# Mutations at the interface between a nanobody and Tim10

The target was the metazoan mitochondrial import inner membrane translocase subunit Tim10: MDPLRAQQLAAELEVEMMADMYNRMTSACHRKCVPPHYKEAELSKGESVCLDRCVSKYLDIHERMGKKLTELSMQDEELMKRAQQSSGPV

The starting binder was a nanobody (VHH): EVKLVESGGGLVQPGGSLRLSCAASGGFSFAYTMGWYRQTPGKQRDLVADISSGGSTTYGDSVKGRFTISRDNTKNTVYLQMNSLKPEDTAVYYCARITSFPVGGVVIIFEYWGQGTQVTVSS

Computed backbone of the complex, before any changes:
Amino acid sequence: MDPLRAQQLAAELEVEMMADMYNRMTSACHRKCVPPHYKEAELSKGESVCLDRCVSKYLDIHERMGKKLTELSMQDEELMKRAQQSSGPV
Amino acid sequence: EVKLVESGGGLVQPGGSLRLSCAASGGFSFAYTMGWYRQTPGKQRDLVADISSGGSTTYGDSVKGRFTISRDNTKNTVYLQMNSLKPEDTAVYYCARITSFPVGGVVIIFEYWGQGTQVTVSS
């Protein structure tokens, strides 16, 4: 695969994954903050405050969990190396 | 295309100050955690500080109280104010944008690094 083509595909994948995260966040915060049956077309002040808080917390959690997942992925890789090295004759 | 460009490194005396800048272009970097890392020869890269999209910060233990990370999302720029510099702070400092997504039991990690800027603290 052409290196430029591979770089473009990786960038497109990241954009798709970020968009999926935003869609999931929007769905979660909509369920939390907006009633199932709309009585008005515009968001109330209370709904707007709820959404602002929900979005901020969701993004903060996502960023924190991403850091933790990166750490665990690196630890898991090291454990696999040790397991391979400790495999000896019966 | 995500591109990170560091600037502001140099030679400074112990107790002095420097301000590092990381200009980000492409990829909507204002929506990501950005960070500063440093590396001395023969050692792994260590986290110096990072800052979330909403402004929450994390610092390495050896720099707490001396270094301050900040960001200006209108300029897509992240700053590291380094005060009370010590010879132990001598390193190459890297700006990075690191994010991860869990997909089907696998963690996919996207990393973007600058080329680094040298900070030297000596008399």
């Amino acid at each position: 695969m052409d290196p430029l083509r591979a770089q473009q595909l990786a960038a497109e994948l990241e954009v798709e994954m970020m968009a999926d995260m935003y869609n999931r966040m929007t769905s979660a915060c909509h369920r939390k903050c907006v009633p199932p049956h709309y009585k008005e077309a515009e968001l109330s002040k209370g709904e707007s405050v709820c959404l602002d808080r929900c979005v901020s917390k969701y993004l903060d959690i996502h960023e924190r969990m991403g850091k933790k997942l990166t750490e665990l992925s690196m630890q898991d890789e090291e454990l696999m190396k040790r397991a391979q090295q400790s495999s000896g004759p019966v | 295309e995500v591109k990170l460009v560091e600037s502001g490194g140099g030679l400074v005396q112990p107790g002095g100050s420097l301000r590092l800048s990381c200009a980000a272009s492409g990829g909507f970097s204002f929506a990501y955690t950005m960070g500063w890392y440093r590396q001395t020869p023969g050692k792994q890269r260590d986290l110096v500080a990072d800052i979330s999209s909403g402004g929450s910060t994390t610092y390495g233990d050896s720099v707490k109280g001396r270094f301050t990370i900040s960001r200006d999302n209108t300029k897509n720029t992240v700053y590291l104010q380094m005060n009370s510099l010590k010879p132990e702070d001598t390193a190459v400092y890297y700006c990075a944008r690191i994010t991860s997504f869990p997909v089907g039991g696998v963690v996919i990690i996207f990393e973007y690094w600058g080329q680094g800027t040298q900070v030297t603290v000596s008399s």

Residues are numbered sequentially along each chain, not by an antibody scheme. The site lay on two helical stretches of Tim10. One carried E14 beside the hydrophobic M17, M18 and M21, while the other presented D60, H62, E63 and K67 between L59 and L69. All structures, and all effects on binding, were computed predictions rather than measurements. Each round mutated the best design so far, called the template.

## Round 1: T99Y+F101H

In CDR3, T99 grazed target E14 and H62, while F101 rested on target M17, M18 and H62. With T99Y+F101H, predicted binding was weaker. No reliable pose emerged, so contacts could not explain the result.

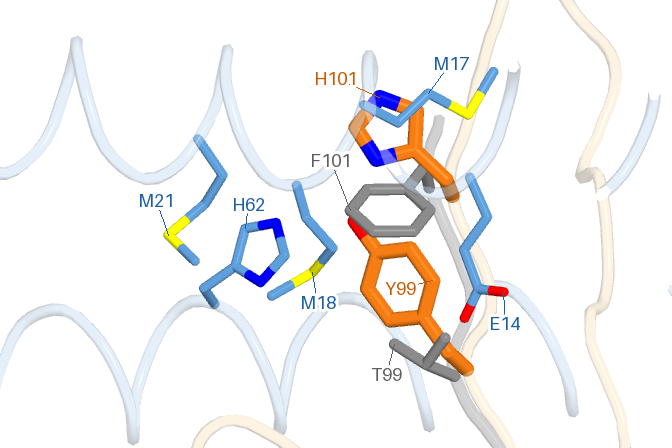
T99Y+F101H near target E14, M17, M18 and H62, with old side chains gray, new ones orange and target residues blue. These views use one predicted model apiece and draw its polar contacts as dashes; some don't hold up in repeat predictions, and the text doesn't count them.

## Round 2: A31G+S52T+F101H+P102V

Binder A31 and S52 lightly touched target E63, F101 lay against target M17, M18 and H62, and P102 against target L69. The combination was expected to enhance affinity and became the template. The pose shifted: binder F30 reached target L59, and T99 replaced Y32 as a hydrogen-bond partner of target E14. H101 and V102 made less contact than their predecessors, so the benefit may have come from repositioning, though no single mutation could be credited.

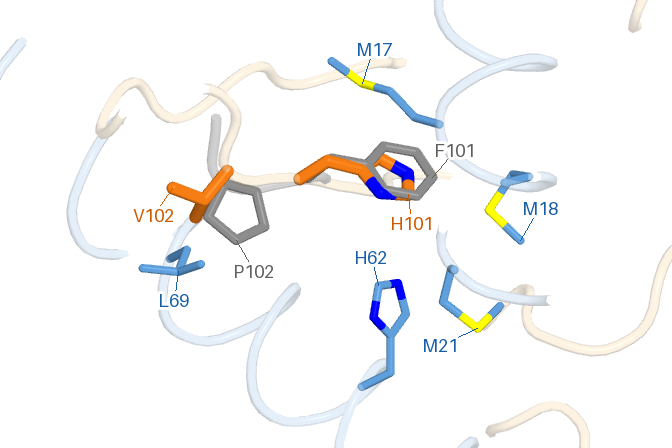
F101H+P102V beside target M17, M18, H62 and L69.

## Round 3: G54P

G54 in CDR2 had no steady contact with Tim10. The proline variant was expected to be a stronger binder and was carried forward. P54 settled against target S56, L59 and D60, and as the pose shifted, binder T52 gained a hydrogen bond to target D60. The ring probably supplied missing contact surface while stiffening the loop.

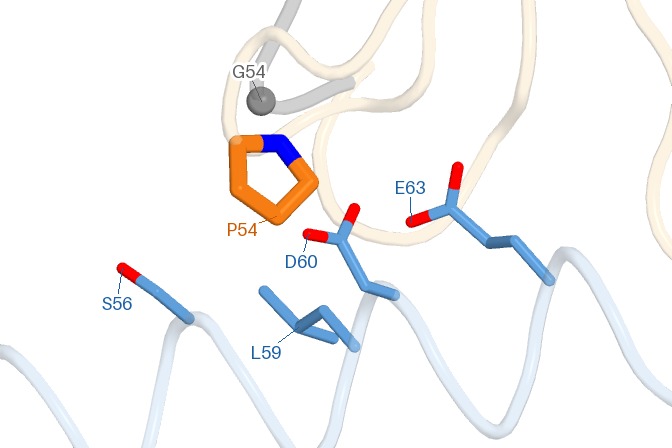
G54P beside target S56, L59, D60 and E63.

## Round 4: Y32K+Y112W

Binder Y32 and Y112 both hydrogen-bonded to target E14. Replacing them was expected to reduce affinity. Yet K32 formed a salt bridge with that glutamate, and W112 kept a hydrogen bond to it while reaching target Q7 and A11. Binder S100 lost its backbone bond to target H62, but the contacts gave no clear explanation.

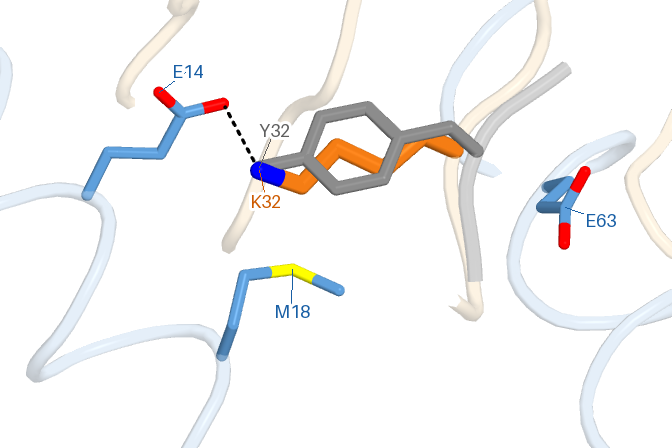
Y32K beside target E14, M18 and E63.

## Round 5: P54G+T99L

Binder P54 covered target S56, L59 and D60, whereas T99 only brushed target E14, M18 and H62. Predicted binding was weaker for the double mutant. L99 reached target M17 and M18, but G54 kept only glancing contacts, suggesting that losing the ring outweighed anything leucine added.

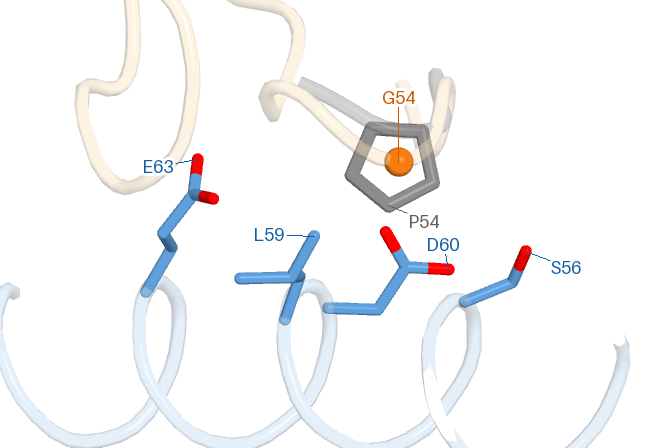
P54G near target S56, L59, D60 and E63.

## Round 6: S100Y+I109T

In CDR3, S100 made a backbone hydrogen bond to target H62, and I109 leaned on target T70. The pair of mutations was expected to enhance affinity and entered the template. Y100 kept the bond and spread over target E63, G66 and K67, while T109 largely withdrew from target T70. Glycine leaves an open patch on a helix, which plausibly suited the flat ring.

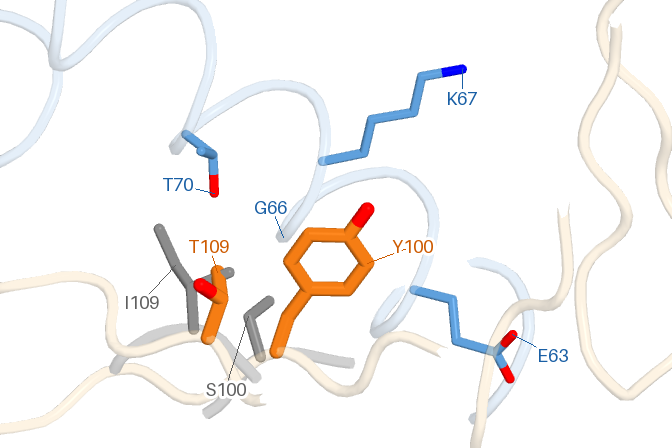
S100Y+I109T beside target E63, G66, K67 and T70.

## Round 7: F30N+Y32I+S56I+R97K

Binder F30 contacted target Y22, Y32 grazed target E63, binder S56 hydrogen-bonded to target D60, and R97 formed a salt bridge with target E14. Predicted binding was much weaker once all four were replaced. The variant could not be placed reliably, so lost aromatic and polar contacts remained only a possible cause.

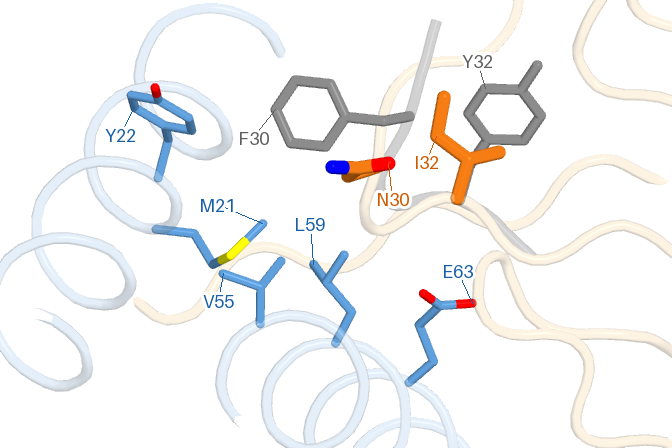
F30N+Y32I, laid onto the template's pose, near target M21, Y22, L59 and E63.

## Round 8: Y32T+T99Y

Binder Y32 now only skimmed target E63, while T99 hydrogen-bonded to target E14 and touched target M18. This variant was expected to be a stronger binder and became the template. Y99 lay against target E14, M17, M18 and H62 and hydrogen-bonded to the M17 backbone, whereas T32 stayed peripheral. Bridging both helices probably helped. T99Y had also been part of the pair rejected in round 1, so its value may depend on its neighbors.

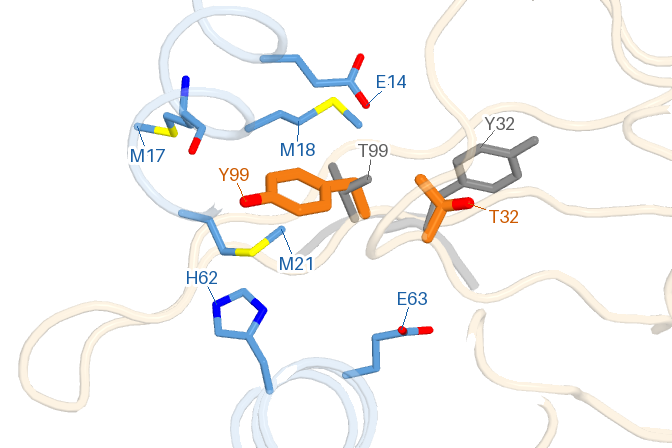
Y32T+T99Y beside target E14, M17, M18, H62 and E63.

## Round 9: T52V

T52 in CDR2 hydrogen-bonded to target D60 and also contacted target E63. Valine was expected to reduce affinity sharply. V52 retained only the E63 contact, and neighboring binder S53 lost its hydrogen bonds to that glutamate. Since valine resembles threonine in shape, the missing hydroxyl was the likely cause.

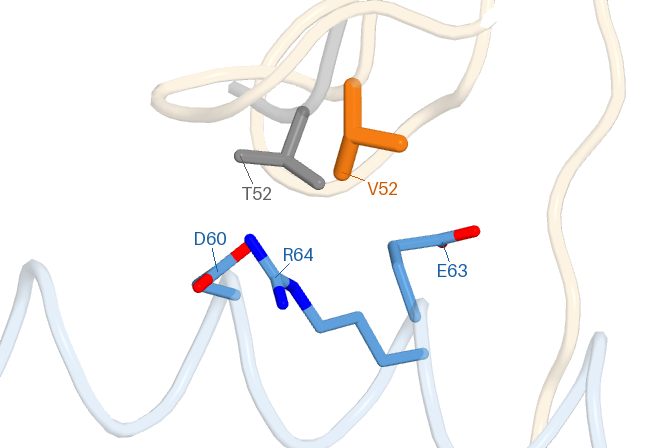
T52V beside target D60, E63 and R64.

## Round 10: G31A+Y100S

Binder G31 lightly touched target M21, L59 and E63, and Y100 covered target G66, K67 and T70. Restoring both starting residues made predicted binding much weaker. A31 had the same faint contacts as glycine, but S100 touched only target G66 and lacked the backbone bond to target H62. This pointed to the lost ring, without excluding a cost from alanine.

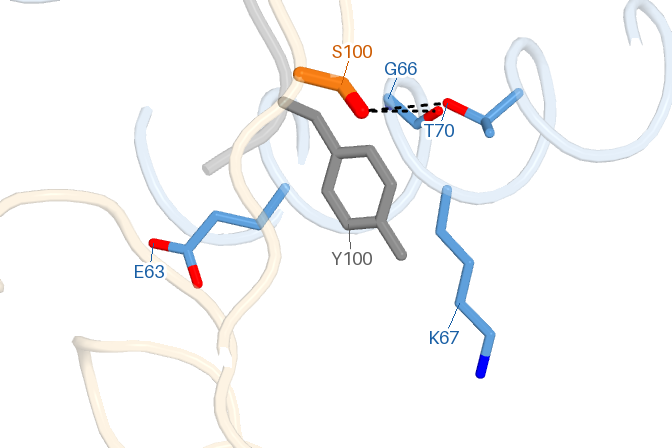
Y100S beside target E63, G66, K67 and T70.

## Round 11: T32Y+P54G+G105P+I108V

Binder T32 and G105 made marginal contacts, P54 sat on target S56, L59 and D60, and I108 on target M17. The quadruple mutant was expected to be a far weaker binder. Although Y32 hydrogen-bonded to target E14, and P105 and V108 preserved their predecessors' contacts, G54 left the proline's patch uncovered. As in round 5, that loss probably contributed.

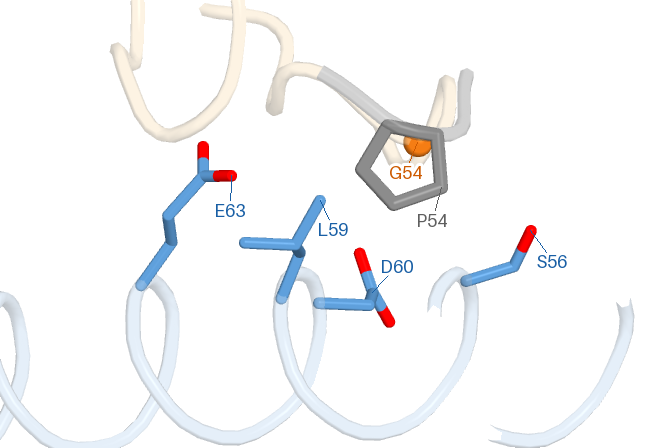
P54G with target S56, L59, D60 and E63.

## Round 12: Y100S+H101F

Binder Y100 lay across target G66, K67 and T70, while H101 touched target D20 and hydrogen-bonded to the target M17 backbone. Predicted binding was far weaker with both reverted. S100 gained a hydrogen bond to target T70 but lost K67, and F101 made only packing contacts. The salt bridge from binder R97 to target E14 also disappeared, suggesting a wider disturbance of CDR3.

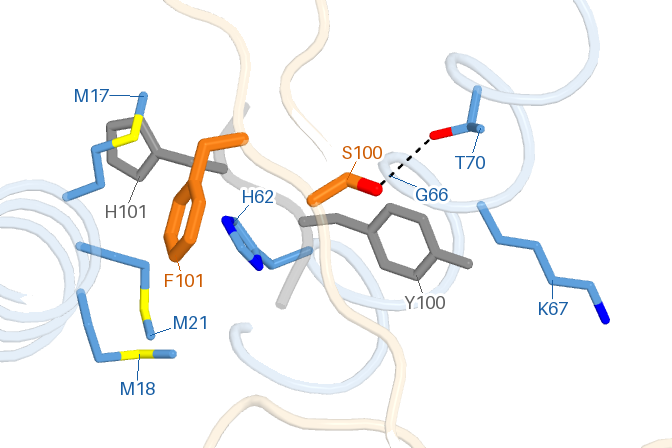
Y100S+H101F near target M17, M18, H62, G66, K67 and T70.

## Round 13: H101F+V102I

Binder H101 engaged target M17 and D20, and V102 contacted target H62, M65 and L69. These mutations were expected to reduce affinity greatly. Both new side chains still packed against Tim10, but the hydrogen bonds from these positions to target M17 and H62 vanished, as did binder Y99's packing on those residues. Extra hydrophobic bulk apparently could not compensate.

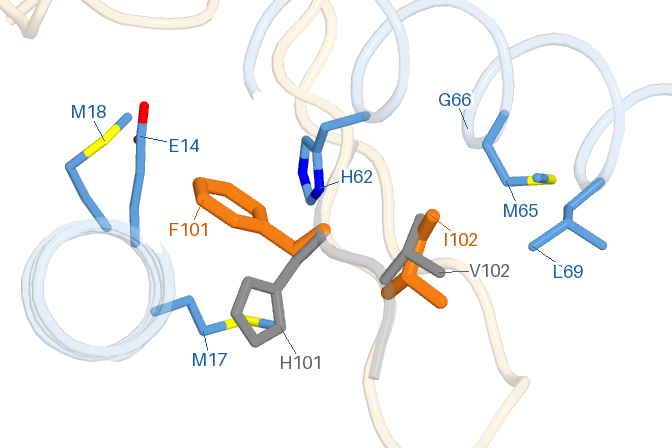
H101F+V102I beside target M17, M18, H62, M65 and L69.

## Round 14: F28Y+S53K+Y100E+V107I

Binder F28 rested on target V15 and M18, S53 hydrogen-bonded to target E63, and both Y100 and V107 contacted target G66. The variant was expected to be a much weaker binder. With no dependable pose, the cause was uncertain, although removing the serine hydroxyl and the tyrosine ring may have mattered.

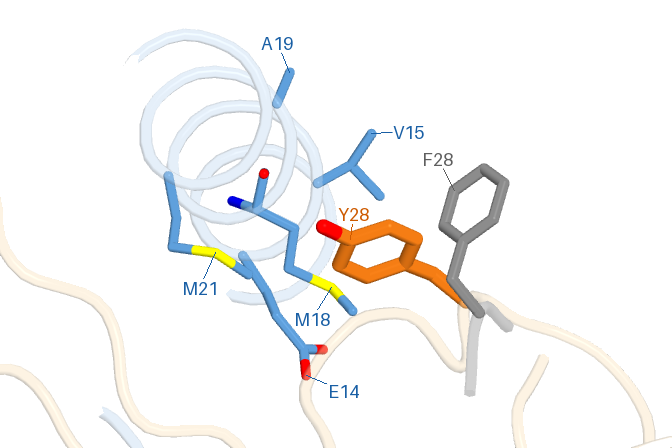
F28Y, laid onto the template's pose, near target E14, V15 and M18.

## Round 15: G31H+T32N

In CDR1, G31 brushed target M21, L59 and E63, and T32 grazed target M18 and E63. Predicted binding became much weaker. H31 packed more closely and hydrogen-bonded to target H62, but binder Y99 and V102 lost their packing on that residue. The larger side chain may have displaced more useful contacts.

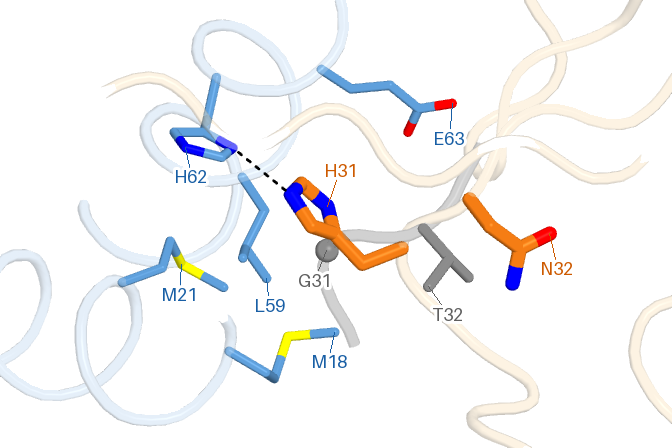
G31H+T32N beside target M18, M21, L59, H62 and E63.

## Round 16: T32V+R97Q

Binder T32 scarcely touched Tim10, whereas R97 paired with target E14. Mutating both was expected to reduce affinity. V32 remained marginal and the neutral Q97 had no steady contact, making the lost salt bridge the likelier cause.

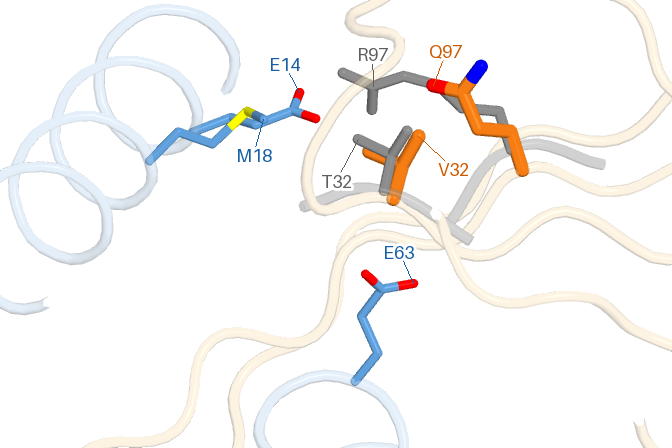
T32V+R97Q beside target E14, M18 and E63.

## Round 17: G31E+R97Y

Binder G31 sat close to target M21, L59 and E63, and R97 supplied the charge opposite target E14. The double mutant was expected to be a far weaker binder. Y97 made no steady contact, and E31 lay among target M18, M21 and L59. Placing a charge in this hydrophobic patch probably compounded the loss of the salt bridge.

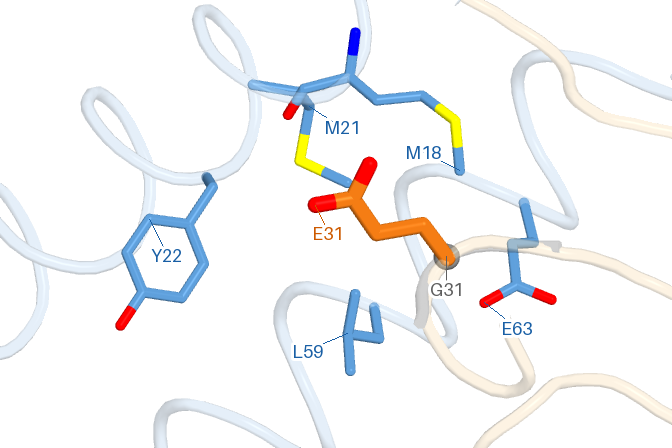
G31E near target M18, M21, L59 and E63.

## Round 18: F28Y+G31T

Binder F28 contacted target V15 and M18, while G31 skimmed target M21, L59 and E63. Predicted binding was weaker after the two mutations. Y28 kept only target M18, T31 grazed target Y22, and binder F30 lost target M21, suggesting a looser fit of CDR1.

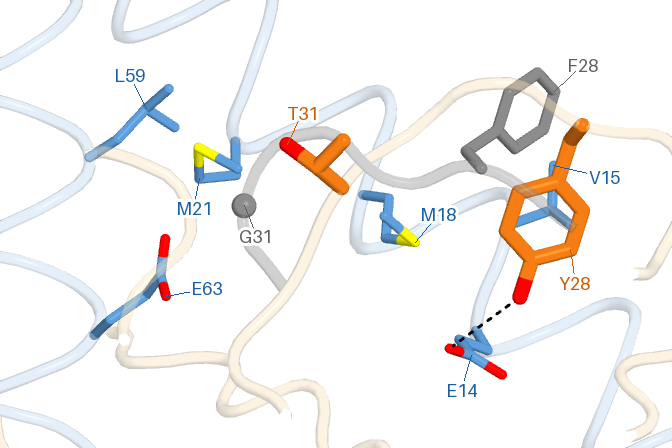
F28Y+G31T beside target V15, M18, M21 and L59.

## The resulting design and what Tim10 favors

The best design was the template from round 8, carrying A31G+Y32T+S52T+G54P+T99Y+S100Y+F101H+P102V+I109T. Its interface was modelled with confidence, and it was expected to be a far stronger binder than the starting nanobody.

Its sequence was: EVKLVESGGGLVQPGGSLRLSCAASGGFSFGTTMGWYRQTPGKQRDLVADITSPGSTTYGDSVKGRFTISRDNTKNTVYLQMNSLKPEDTAVYYCARIYYHVVGGVVITFEYWGQGTQVTVSS

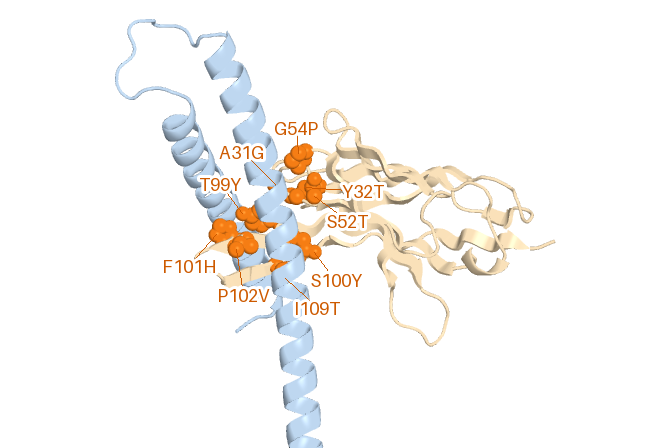
The whole final complex, with Tim10 pale blue, the nanobody pale orange and side chains that differ from the start as orange spheres.

The predictions favored a CDR3 spanning both helices, with tyrosine at 99 between target M17 and H62, tyrosine at 100 over target G66, histidine at 101, valine at 102 and arginine at 97 opposite target E14. In CDR2, they favored proline at 54 and small hydroxyl residues at 52, 53 and 56, facing the acidic target D60 and E63. In CDR1, the preferred design kept F28 and F30 on hydrophobic target surface, with glycine at 31.

The changes to avoid, by these predictions, were removing the hydroxyl at binder position 52, the rings at 54 and 100 or the charge at 97, restoring phenylalanine at 101, and adding bulk at 31. Only G54P and T52V were tested alone, so the other preferences were inferred from combined mutations.